# Reading the interface of a Nudix hydrolase minibinder

The starting design is a 63-residue minibinder that rests its second and third helices, and the loop between them, against a Nudix hydrolase domain-containing protein from Pentapetalae.

Target: MACLVARTGRELQRYNMGRRQVVGCIPYRYKNGRDGAISDELEVLVITSQKGNAFMFPKGGWELDESVEEAASRESLEEAGVVGNVECELGKWSFMSKSQETYYEGYMFPLFVKEQLDLWPEKNVRRRIWMSAAKAREACQHWWMKEALDILVERLTSAQKQEEENALACSLS

Starting binder: SLREELRRLAEELERIARERGDREILAFAKAIRKFARNRGSPSFIRRMIPFLKELLEELKEKQ

Predicted complex (target, then binder):
């Protein structure tokens, strides 16, 4: 037991049919609450790569002794310094790492931010930037993260429209 | 247990942060205590223990 955790994270890295399992999240907030349209109020948090030349969402390896939601929460705290509620999965993507020639499966989750810390493990190696969804989509390096963002925006927009319709129907009855 | 060790480290960090009036460290320590109690996986705990130990050492050296 103890000897299995003496190494880095690779001995605990999950695989599925030879593909490394990666988990990430899209941290989000509403800059003025929920009073306005999603397109005007929704912000997402991007981080820089460790070299500082690319934008992405928090992500990392999914380890054997954590749930996928625990991994999403852990990566968000470690890389972006945010804590919040992990919501339903946005989807799963398969991709290949060019540097390692390794196939990956990535799972992406929304994280509704409840707290933003000013000190966090990777503060000195990454910047974090709140952006509109449109700007984040344009800036984000990875195609599969752009797709995950599109799904999030659609989900939140549809939920807001449904809530407005339900509230109107209730007030008219 | 490692979970209790993390909790103890976070409590020590919180105590020092209060003594120095360091709001950033205080907020971090409180967040770690919450994770240790409610949401922290074994993986989280193993990663945070060395980070907190290093942070505590840096604080003690920067009197």
């Amino acid at each position: 037991m103890a000897c299995l955790v003496a190494r880095t994270g690779r001995e605990l890295q999950r695989y599925n049919m030879g593909r490394r399992q990666v988990v990430g999240c899209i941290p989000y907030r509403y800059k003025n609450g929920r009073d306005g349209a999603i397109s005007d109020e929704l912000e997402v948090l991007v981080i820089t790569s460790q070299k500082g030349n690319a934008f992405m969402f928090p992500k990392g390896g999914w380890e054997l002794d954590e749930s996928v939601e625990e991994a999403a929460s852990r990566e968000s705290l470690e890389e972006a310094g945010v804590v919040g509620n992990v919501e339903c999965e946005l989807g799963k993507w398969s991709f290949m790492s060019k540097s390692q020639e390794t196939y990956y499966e990535g799972y992406m989750f929304p994280l509704f931010v409840k707290e933003q810390l000013d000190l966090w493990p990777e503060k000195n190696v990454r910047r974090r930037i709140w952006m509109s969804a449109a700007k984040a989509r344009e800036a984000c390096q990875h195609w599969w993260m752009k797709e995950a963002l599109d799904i999030l925006v659609e989900r939140l927009t549809s939920a807001q429209k449904q809530e407005e319709e339900n509230a109107l129907a209730c007030s008219l009855s | 247990s490692l979970r209790e060790e993390l909790r103890r480290l976070a409590e020590e960090l919180e105590r020092i942060a209060r003594e120095r009036g360091d709001r950033e460290i205080l907020a971090f320590a409180k967040a770690i205590r919450k994770f240790a109690r409610n949401r922290g996986s074994p993986s989280f705990i193993r990663r945070m223990i060395p980070f907190l130990k290093e942070l505590l050492e840096e604080l003690k050296e920067k009197q």

Binder helix 2 covers a hydrophobic surface that includes target Leu77, Leu117, Leu119 and Trp120. The loop and the start of helix 3 face acidic target residues, among them Glu63, Asp65, Glu66 and Glu70.

All structures and binding effects here come from computational prediction, not laboratory measurement. Each variant is compared with its parent, the best design so far, and every mutation is in the binder.

## 1. R46N and L55W

Arg46 in helix 3 forms salt bridges with target Glu63 and Asp65, while Leu55 grazes target Leu119. What do these mutations do to binding?

Prediction: They greatly impair it. The variant finds no reliable placement. Neutral asparagine cannot keep the salt bridges, a plausible cost, though the bulky tryptophan may contribute.

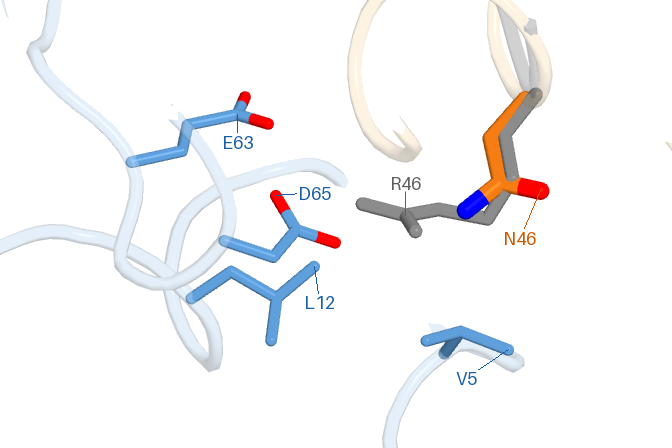
R46N laid onto the parent's pose, with the old side chain gray, the new one orange, and target Val5, Leu12, Glu63 and Asp65 blue. Dashes in these pictures mark polar contacts in a single prediction; the text counts only contacts that most of the models share.

## 2. S41P and S43K

Loop residue Ser41 hydrogen-bonds to target Glu66, and Ser43 in helix 3 to target Glu63. Is this variant a gain or a loss for binding?

Prediction: Seemingly a large loss. Its position on the target is uncertain. Proline removes a hydroxyl and restricts the backbone, which may distort the loop.

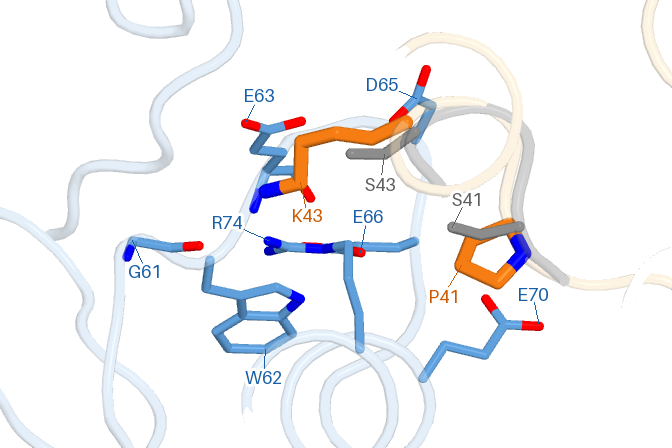
S41P and S43K laid onto the parent's pose, near target Glu63, Glu66 and Glu70.

## 3. E24A and R47Y

Glu24 in helix 2 pairs with target Lys123, and Arg47 in helix 3 with target Glu63 and Glu78. Is the effect on affinity positive, negative or null?

Prediction: Negative. Ala24 only brushes target Asp118 and Leu119, as Tyr47 does target Pro121. The lost salt bridges probably explain the decline.

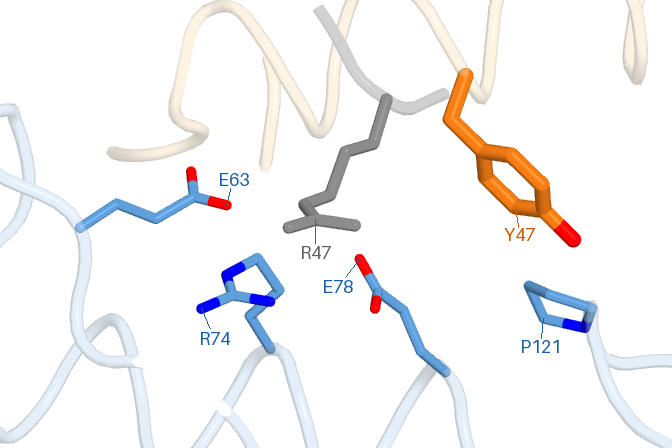
R47Y with target Glu63, Arg74, Glu78 and Pro121.

## 4. S43N and F44Y

Ser43 bonds to target Glu63, and its neighbor Phe44 lies against target Arg74 and Leu77. True or false: this variant binds less tightly than the parent?

Prediction: True, far less tightly. No dependable complex emerges. Tyrosine's hydroxyl may be hard to bury, or asparagine may fit poorly in place of serine.

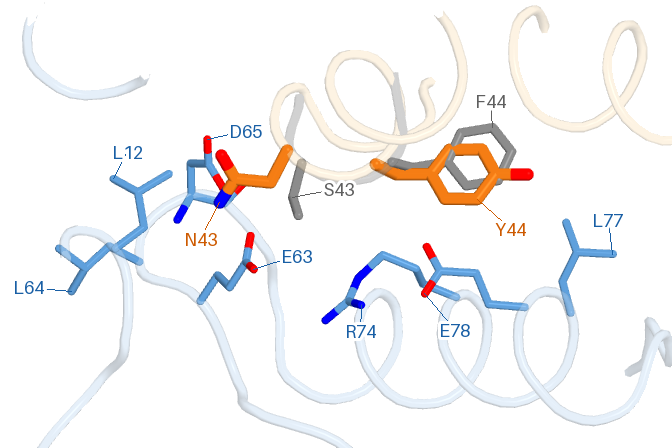
S43N and F44Y laid onto the parent's pose, near target Glu63, Arg74 and Leu77.

## 5. I25F and F51M

Ile25 in helix 2 touches target Leu119, and Phe51 in helix 3 covers target Pro121. How does binding respond?

Prediction: It weakens sharply. The binder has no settled orientation. Aromatic rings stack well on proline, so flexible methionine may be a poor substitute, while Phe25 may crowd its surroundings.

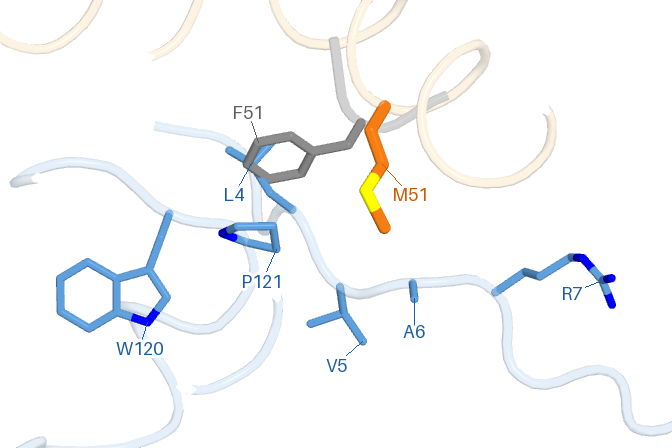
F51M with target residues including Trp120 and Pro121.

## 6. A27W and R39L

Ala27 in helix 2 skims target Glu115 and Leu117. Loop residue Arg39 hydrogen-bonds to target Ser73 and the Gly84 backbone. Would you expect a gain or a loss?

Prediction: Seemingly a loss. Trp27 hardly reaches target Leu117, and Leu39 only grazes target Glu70. Hydrogen bonds appear to be surrendered for little packing in return.

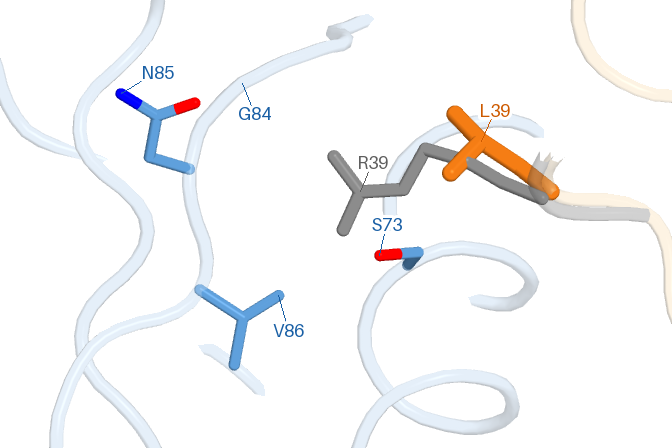
R39L with target Ser73, Gly84, Asn85 and Val86.

## 7. A27S and S43K

Ala27 sits at the fringe by target Glu115 and Leu117, and Ser43 bonds to target Glu63. Is the effect on affinity positive, negative or null?

Prediction: About null, so the parent stays. Ser27 remains peripheral. Lys43 forms a salt bridge with target Glu63, but binder Arg47 loses its own, and the lysine approaches positively charged target Arg74. These effects may cancel.

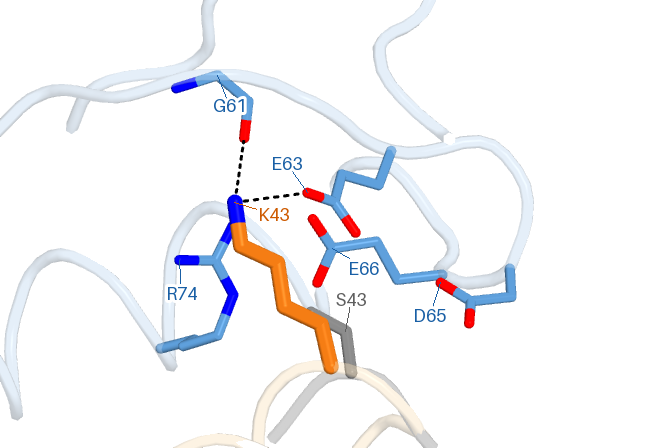
S43K with target Glu63, Glu66 and Arg74.

## 8. A27W and S41R

Ala27 has little contact, whereas Ser41 nestles against target Glu66 and Glu70. True or false: enlarging both weakens binding?

Prediction: True, and severely. No trustworthy placement results. Arginine's charge suits this acidic patch, but the loop may need serine's small size. Trp27 could also be responsible.

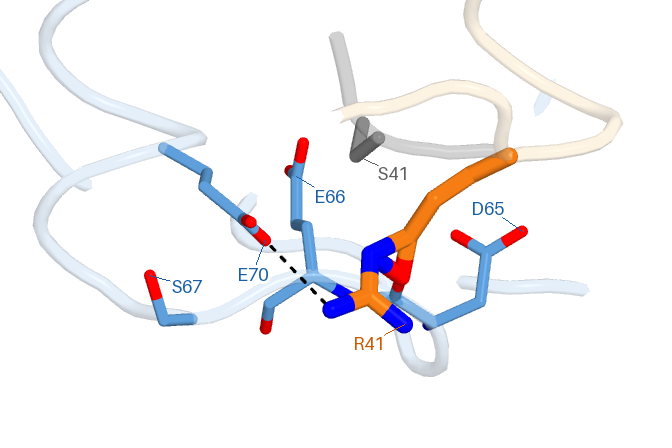
S41R with target Asp65, Glu66, Ser67 and Glu70.

## 9. F44Y and R46H

Phe44 meets target Arg74 and Leu77, and Arg46 pairs with target Glu63 and Asp65. What do these mutations do to binding?

Prediction: They impair it heavily. The docking is unresolved. Histidine, shorter and mostly neutral, probably cannot replace arginine's salt bridges. Tyr44 is suspect again, though it never appears alone.

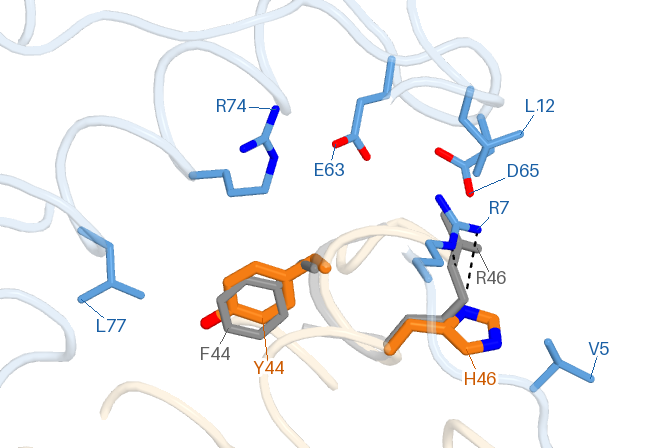
F44Y and R46H with target Glu63, Asp65, Arg74 and Leu77.

## 10. F28W and R46K

Phe28 in helix 2 rests on target Leu119 and Trp120, while Arg46 bridges target Glu63 and Asp65. Are these conservative swaps a gain or a loss?

Prediction: Seemingly a large loss. There are no reliable contacts to explain it. Aromatic character and charge both survive, which suggests that shape matters at one or both positions.

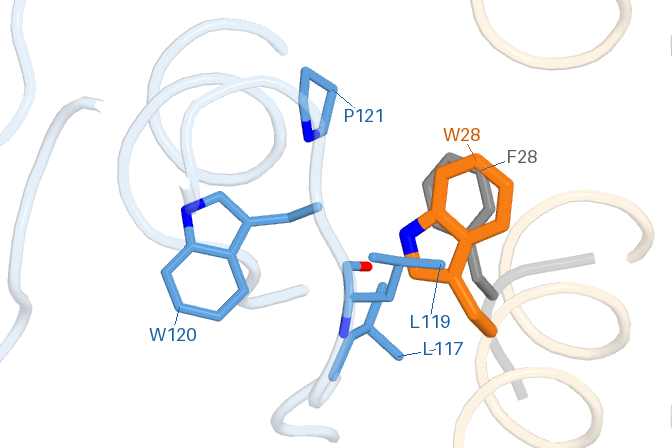
F28W with target Leu117, Leu119, Trp120 and Pro121.

## 11. E24K and F35W

Glu24 lies by target Asp118 and Lys123. Phe35, also in helix 2, fits against target Ser73, Leu77 and Val83. Is the effect on affinity positive, negative or null?

Prediction: Strongly negative. Lys24 faces a like charge in target Lys123, and Trp35 retains only target Val83. Repulsion and an oversized ring may both contribute.

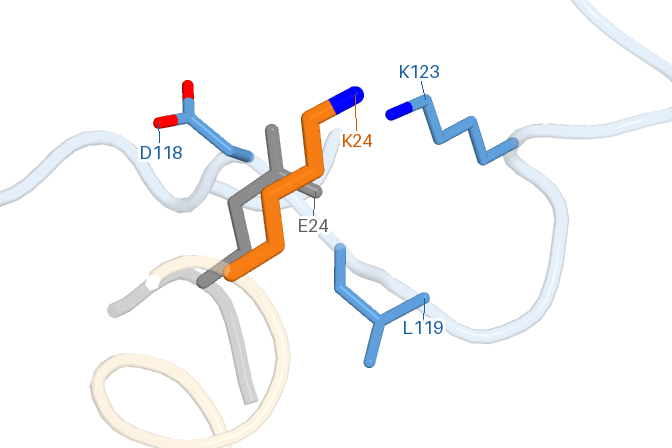
E24K with target Asp118, Leu119 and Lys123.

## 12. F35L and S43K

Phe35 covers target Ser73, Leu77 and Val83, and Ser43 bonds to target Glu63. True or false: this variant binds less tightly?

Prediction: True. The binder shifts, Leu35 meets target Glu70 and Arg74 instead, and Lys43 scarcely reaches target Glu63. Since variant 7 tolerates S43K, losing the ring is the likelier cause.

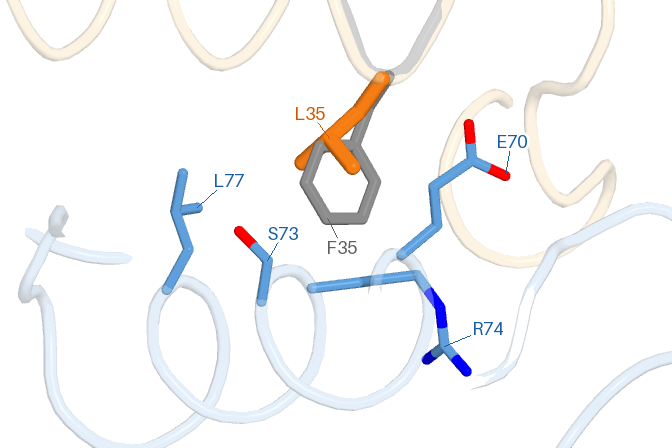
F35L, with the parent laid onto the new pose, near target Glu70, Ser73, Arg74 and Leu77.

## 13. R39F and P42A

Arg39 hydrogen-bonds to target Ser73 and Gly84, while Pro42, at the start of helix 3, touches target Asp65. What happens to binding?

Prediction: It is greatly enhanced, and this variant becomes the parent. Phe39 lies across target Glu70, Ser73 and Arg74, and the Ala42 backbone hydrogen-bonds to target Asp65. A flat ring may cover this surface better than leucine does in variant 6, and replacing proline frees a backbone NH to bond. Either could outweigh the salt bridges lost from binder Glu24 to target Lys123 and from binder Arg46 to target Asp65.

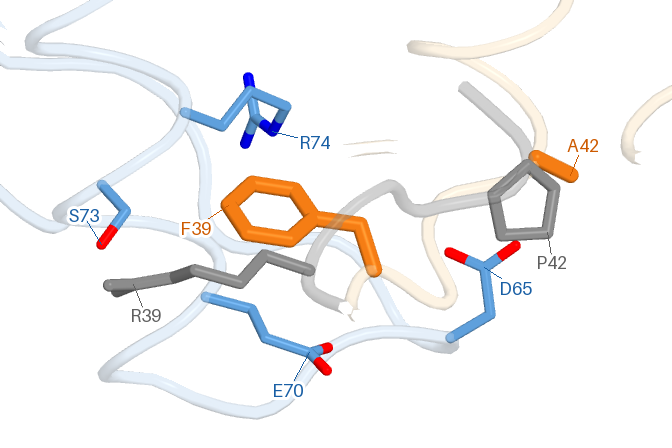
R39F and P42A, with the earlier binder laid onto the new pose, near target Asp65, Glu70, Ser73 and Arg74.

## 14. I32L and R47M

Ile32 in helix 2 lightly touches target Leu77, and Arg47 pairs with target Glu63 and Glu78. Is this a gain or a loss, in your view?

Prediction: Seemingly a heavy loss. Leu32 makes no consistent contact. Met47 reaches target Leu4, Arg7 and Glu78 but cannot form salt bridges. Together with variant 3, this suggests that position 47 needs its charge.

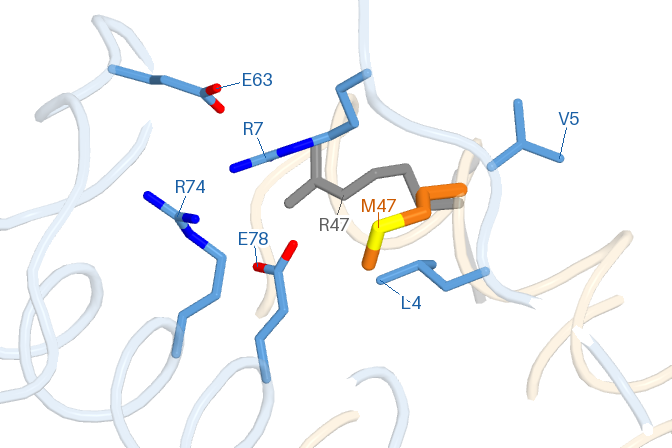
R47M with target Leu4, Arg7, Glu63 and Glu78.

## 15. E24A and N38S

Glu24 sits against like-charged target Asp118, and Asn38, ending helix 2, grazes target Glu70. Is the effect on affinity positive, negative or null?

Prediction: Essentially null, and neither mutation is kept. Ala24 still touches target Asp118, while Ser38 has no lasting partner. Glu24 already lacks its salt bridge in this parent, so there may be little to lose.

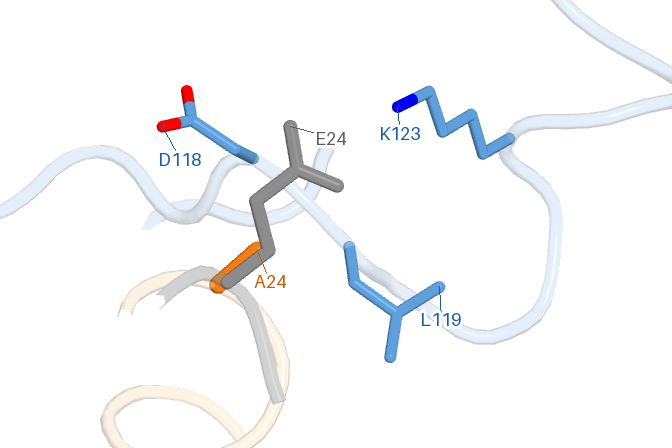
E24A with target Asp118, Leu119 and Lys123.

## 16. A42K and S43K

Ala42 bonds through its backbone to target Asp65, and Ser43 bonds to target Glu63. True or false: two lysines here loosen binding?

Prediction: False; the variant binds more tightly and becomes the parent. Lys42 keeps the backbone bond and reaches target Leu12, while Lys43 forms salt bridges with target Glu63 and Glu75. Positive charge plausibly suits this patch despite nearby target Arg74. Earlier S43K variants bring no gain, so the benefit may depend on Lys42 or the altered loop.

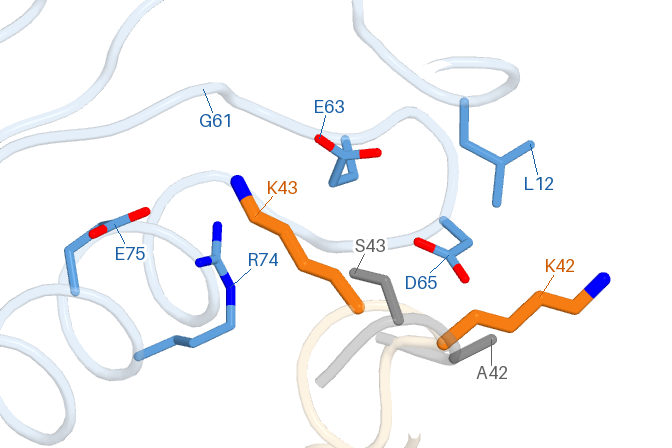
A42K and S43K with target Leu12, Glu63, Asp65 and Glu75.

## 17. S41K and K43Y

Ser41 hydrogen-bonds to target Glu66 and Glu70, and Lys43 pairs with target Glu63 and Glu75. What do these mutations do to binding?

Prediction: They impair it greatly. Lys41 touches target Asp65 and Glu66 without serine's hydrogen bonds. Tyr43 gains contact with target Arg7, Leu12 and Asp65 but loses the salt bridges. The added contacts apparently cannot repay those losses.

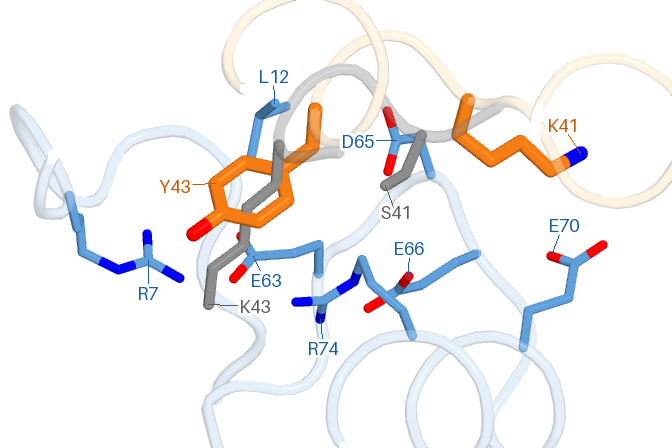
S41K and K43Y with target Arg7, Leu12, Glu63, Asp65 and Glu66.

## 18. I25A and L55Q

Ile25 in helix 2 and Leu55 in helix 3 both lean on target Leu119. Is replacing them a gain or a loss?

Prediction: Seemingly a gain, and both mutations carry forward. Ala25 nearly lets go of target Leu119, Gln55 stays against it, and binder Phe51 now reaches it. Binder Glu24 regains its salt bridge with target Lys123. Less bulk at position 25 may let neighbors settle closer, though glutamine's share is unknown.

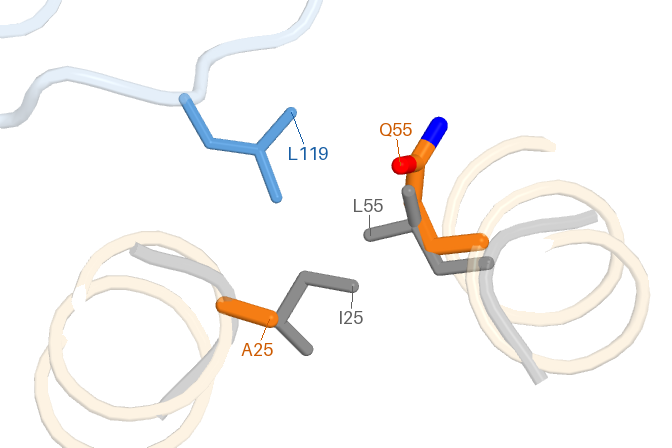
I25A and L55Q with target Leu119.

## 19. A27V and F39K

Ala27 skims target Glu115 and Leu117, and Phe39 now rests on target Glu69 and Glu70. Is the effect on affinity positive, negative or null?

Prediction: Strongly negative. Val27 meets target Glu115, but Lys39 only brushes target Glu70, and binder Phe28 loses target Trp120 and Pro121. Even beside acidic residues, position 39 seems better served by a ring than a charge.

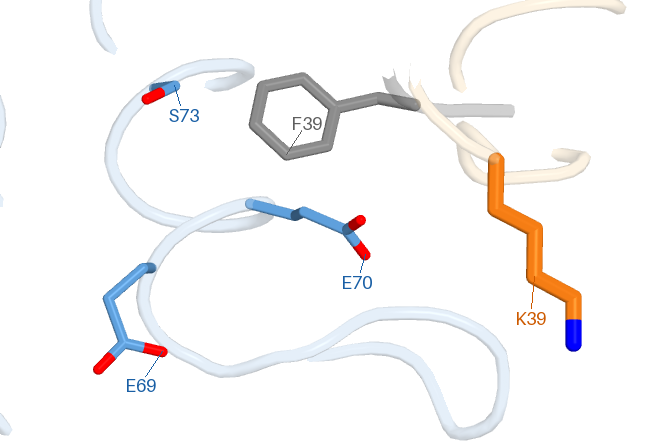
F39K with target Glu69, Glu70 and Ser73.

## What this target wants

The best design is variant 18, which carries I25A, R39F, P42K, S43K and L55Q relative to the start. It is predicted to bind far better, with a confidently modelled interface.

Final binder: SLREELRRLAEELERIARERGDREALAFAKAIRKFARNFGSKKFIRRMIPFLKEQLEELKEKQ

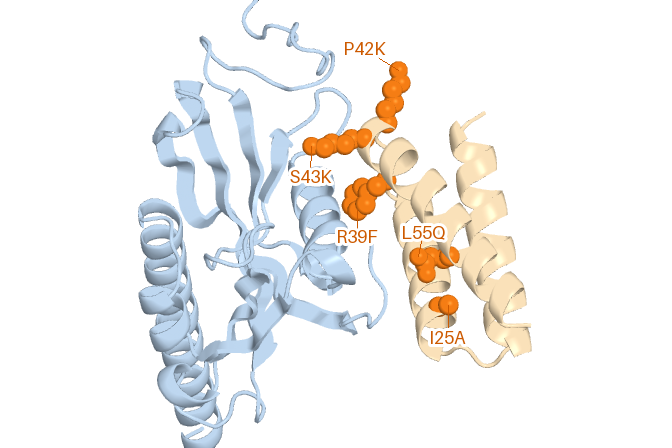
The final complex, with the target pale blue, the binder pale orange and the side chains that differ from the start as orange spheres.

The predictions favor a binding face rich in phenylalanine. Binder Phe28 and Phe51 cover target Leu119, Trp120 and Pro121, while binder Phe35, Phe39 and Phe44 line the target helix from Glu69 to Leu77. Near target Leu119, they favor a small Ala25 together with Gln55.

At the acidic patch, they favor a small hydrogen-bonding Ser41, a free backbone NH at position 42, and positive side chains at 42, 43 and 47. Binder Lys43 ends up paired with target Glu63 and Glu75, and binder Arg47 with target Glu78 and Glu122. Binder Arg46 also seems worth keeping, although the final contacts do not show why.

The predictions disfavor replacing the phenylalanines, even with similar residues, putting proline or a long side chain at 41, removing the charge at 47, or facing target Lys123 with another lysine. Because the mutations come in pairs, each single-position preference remains an inference.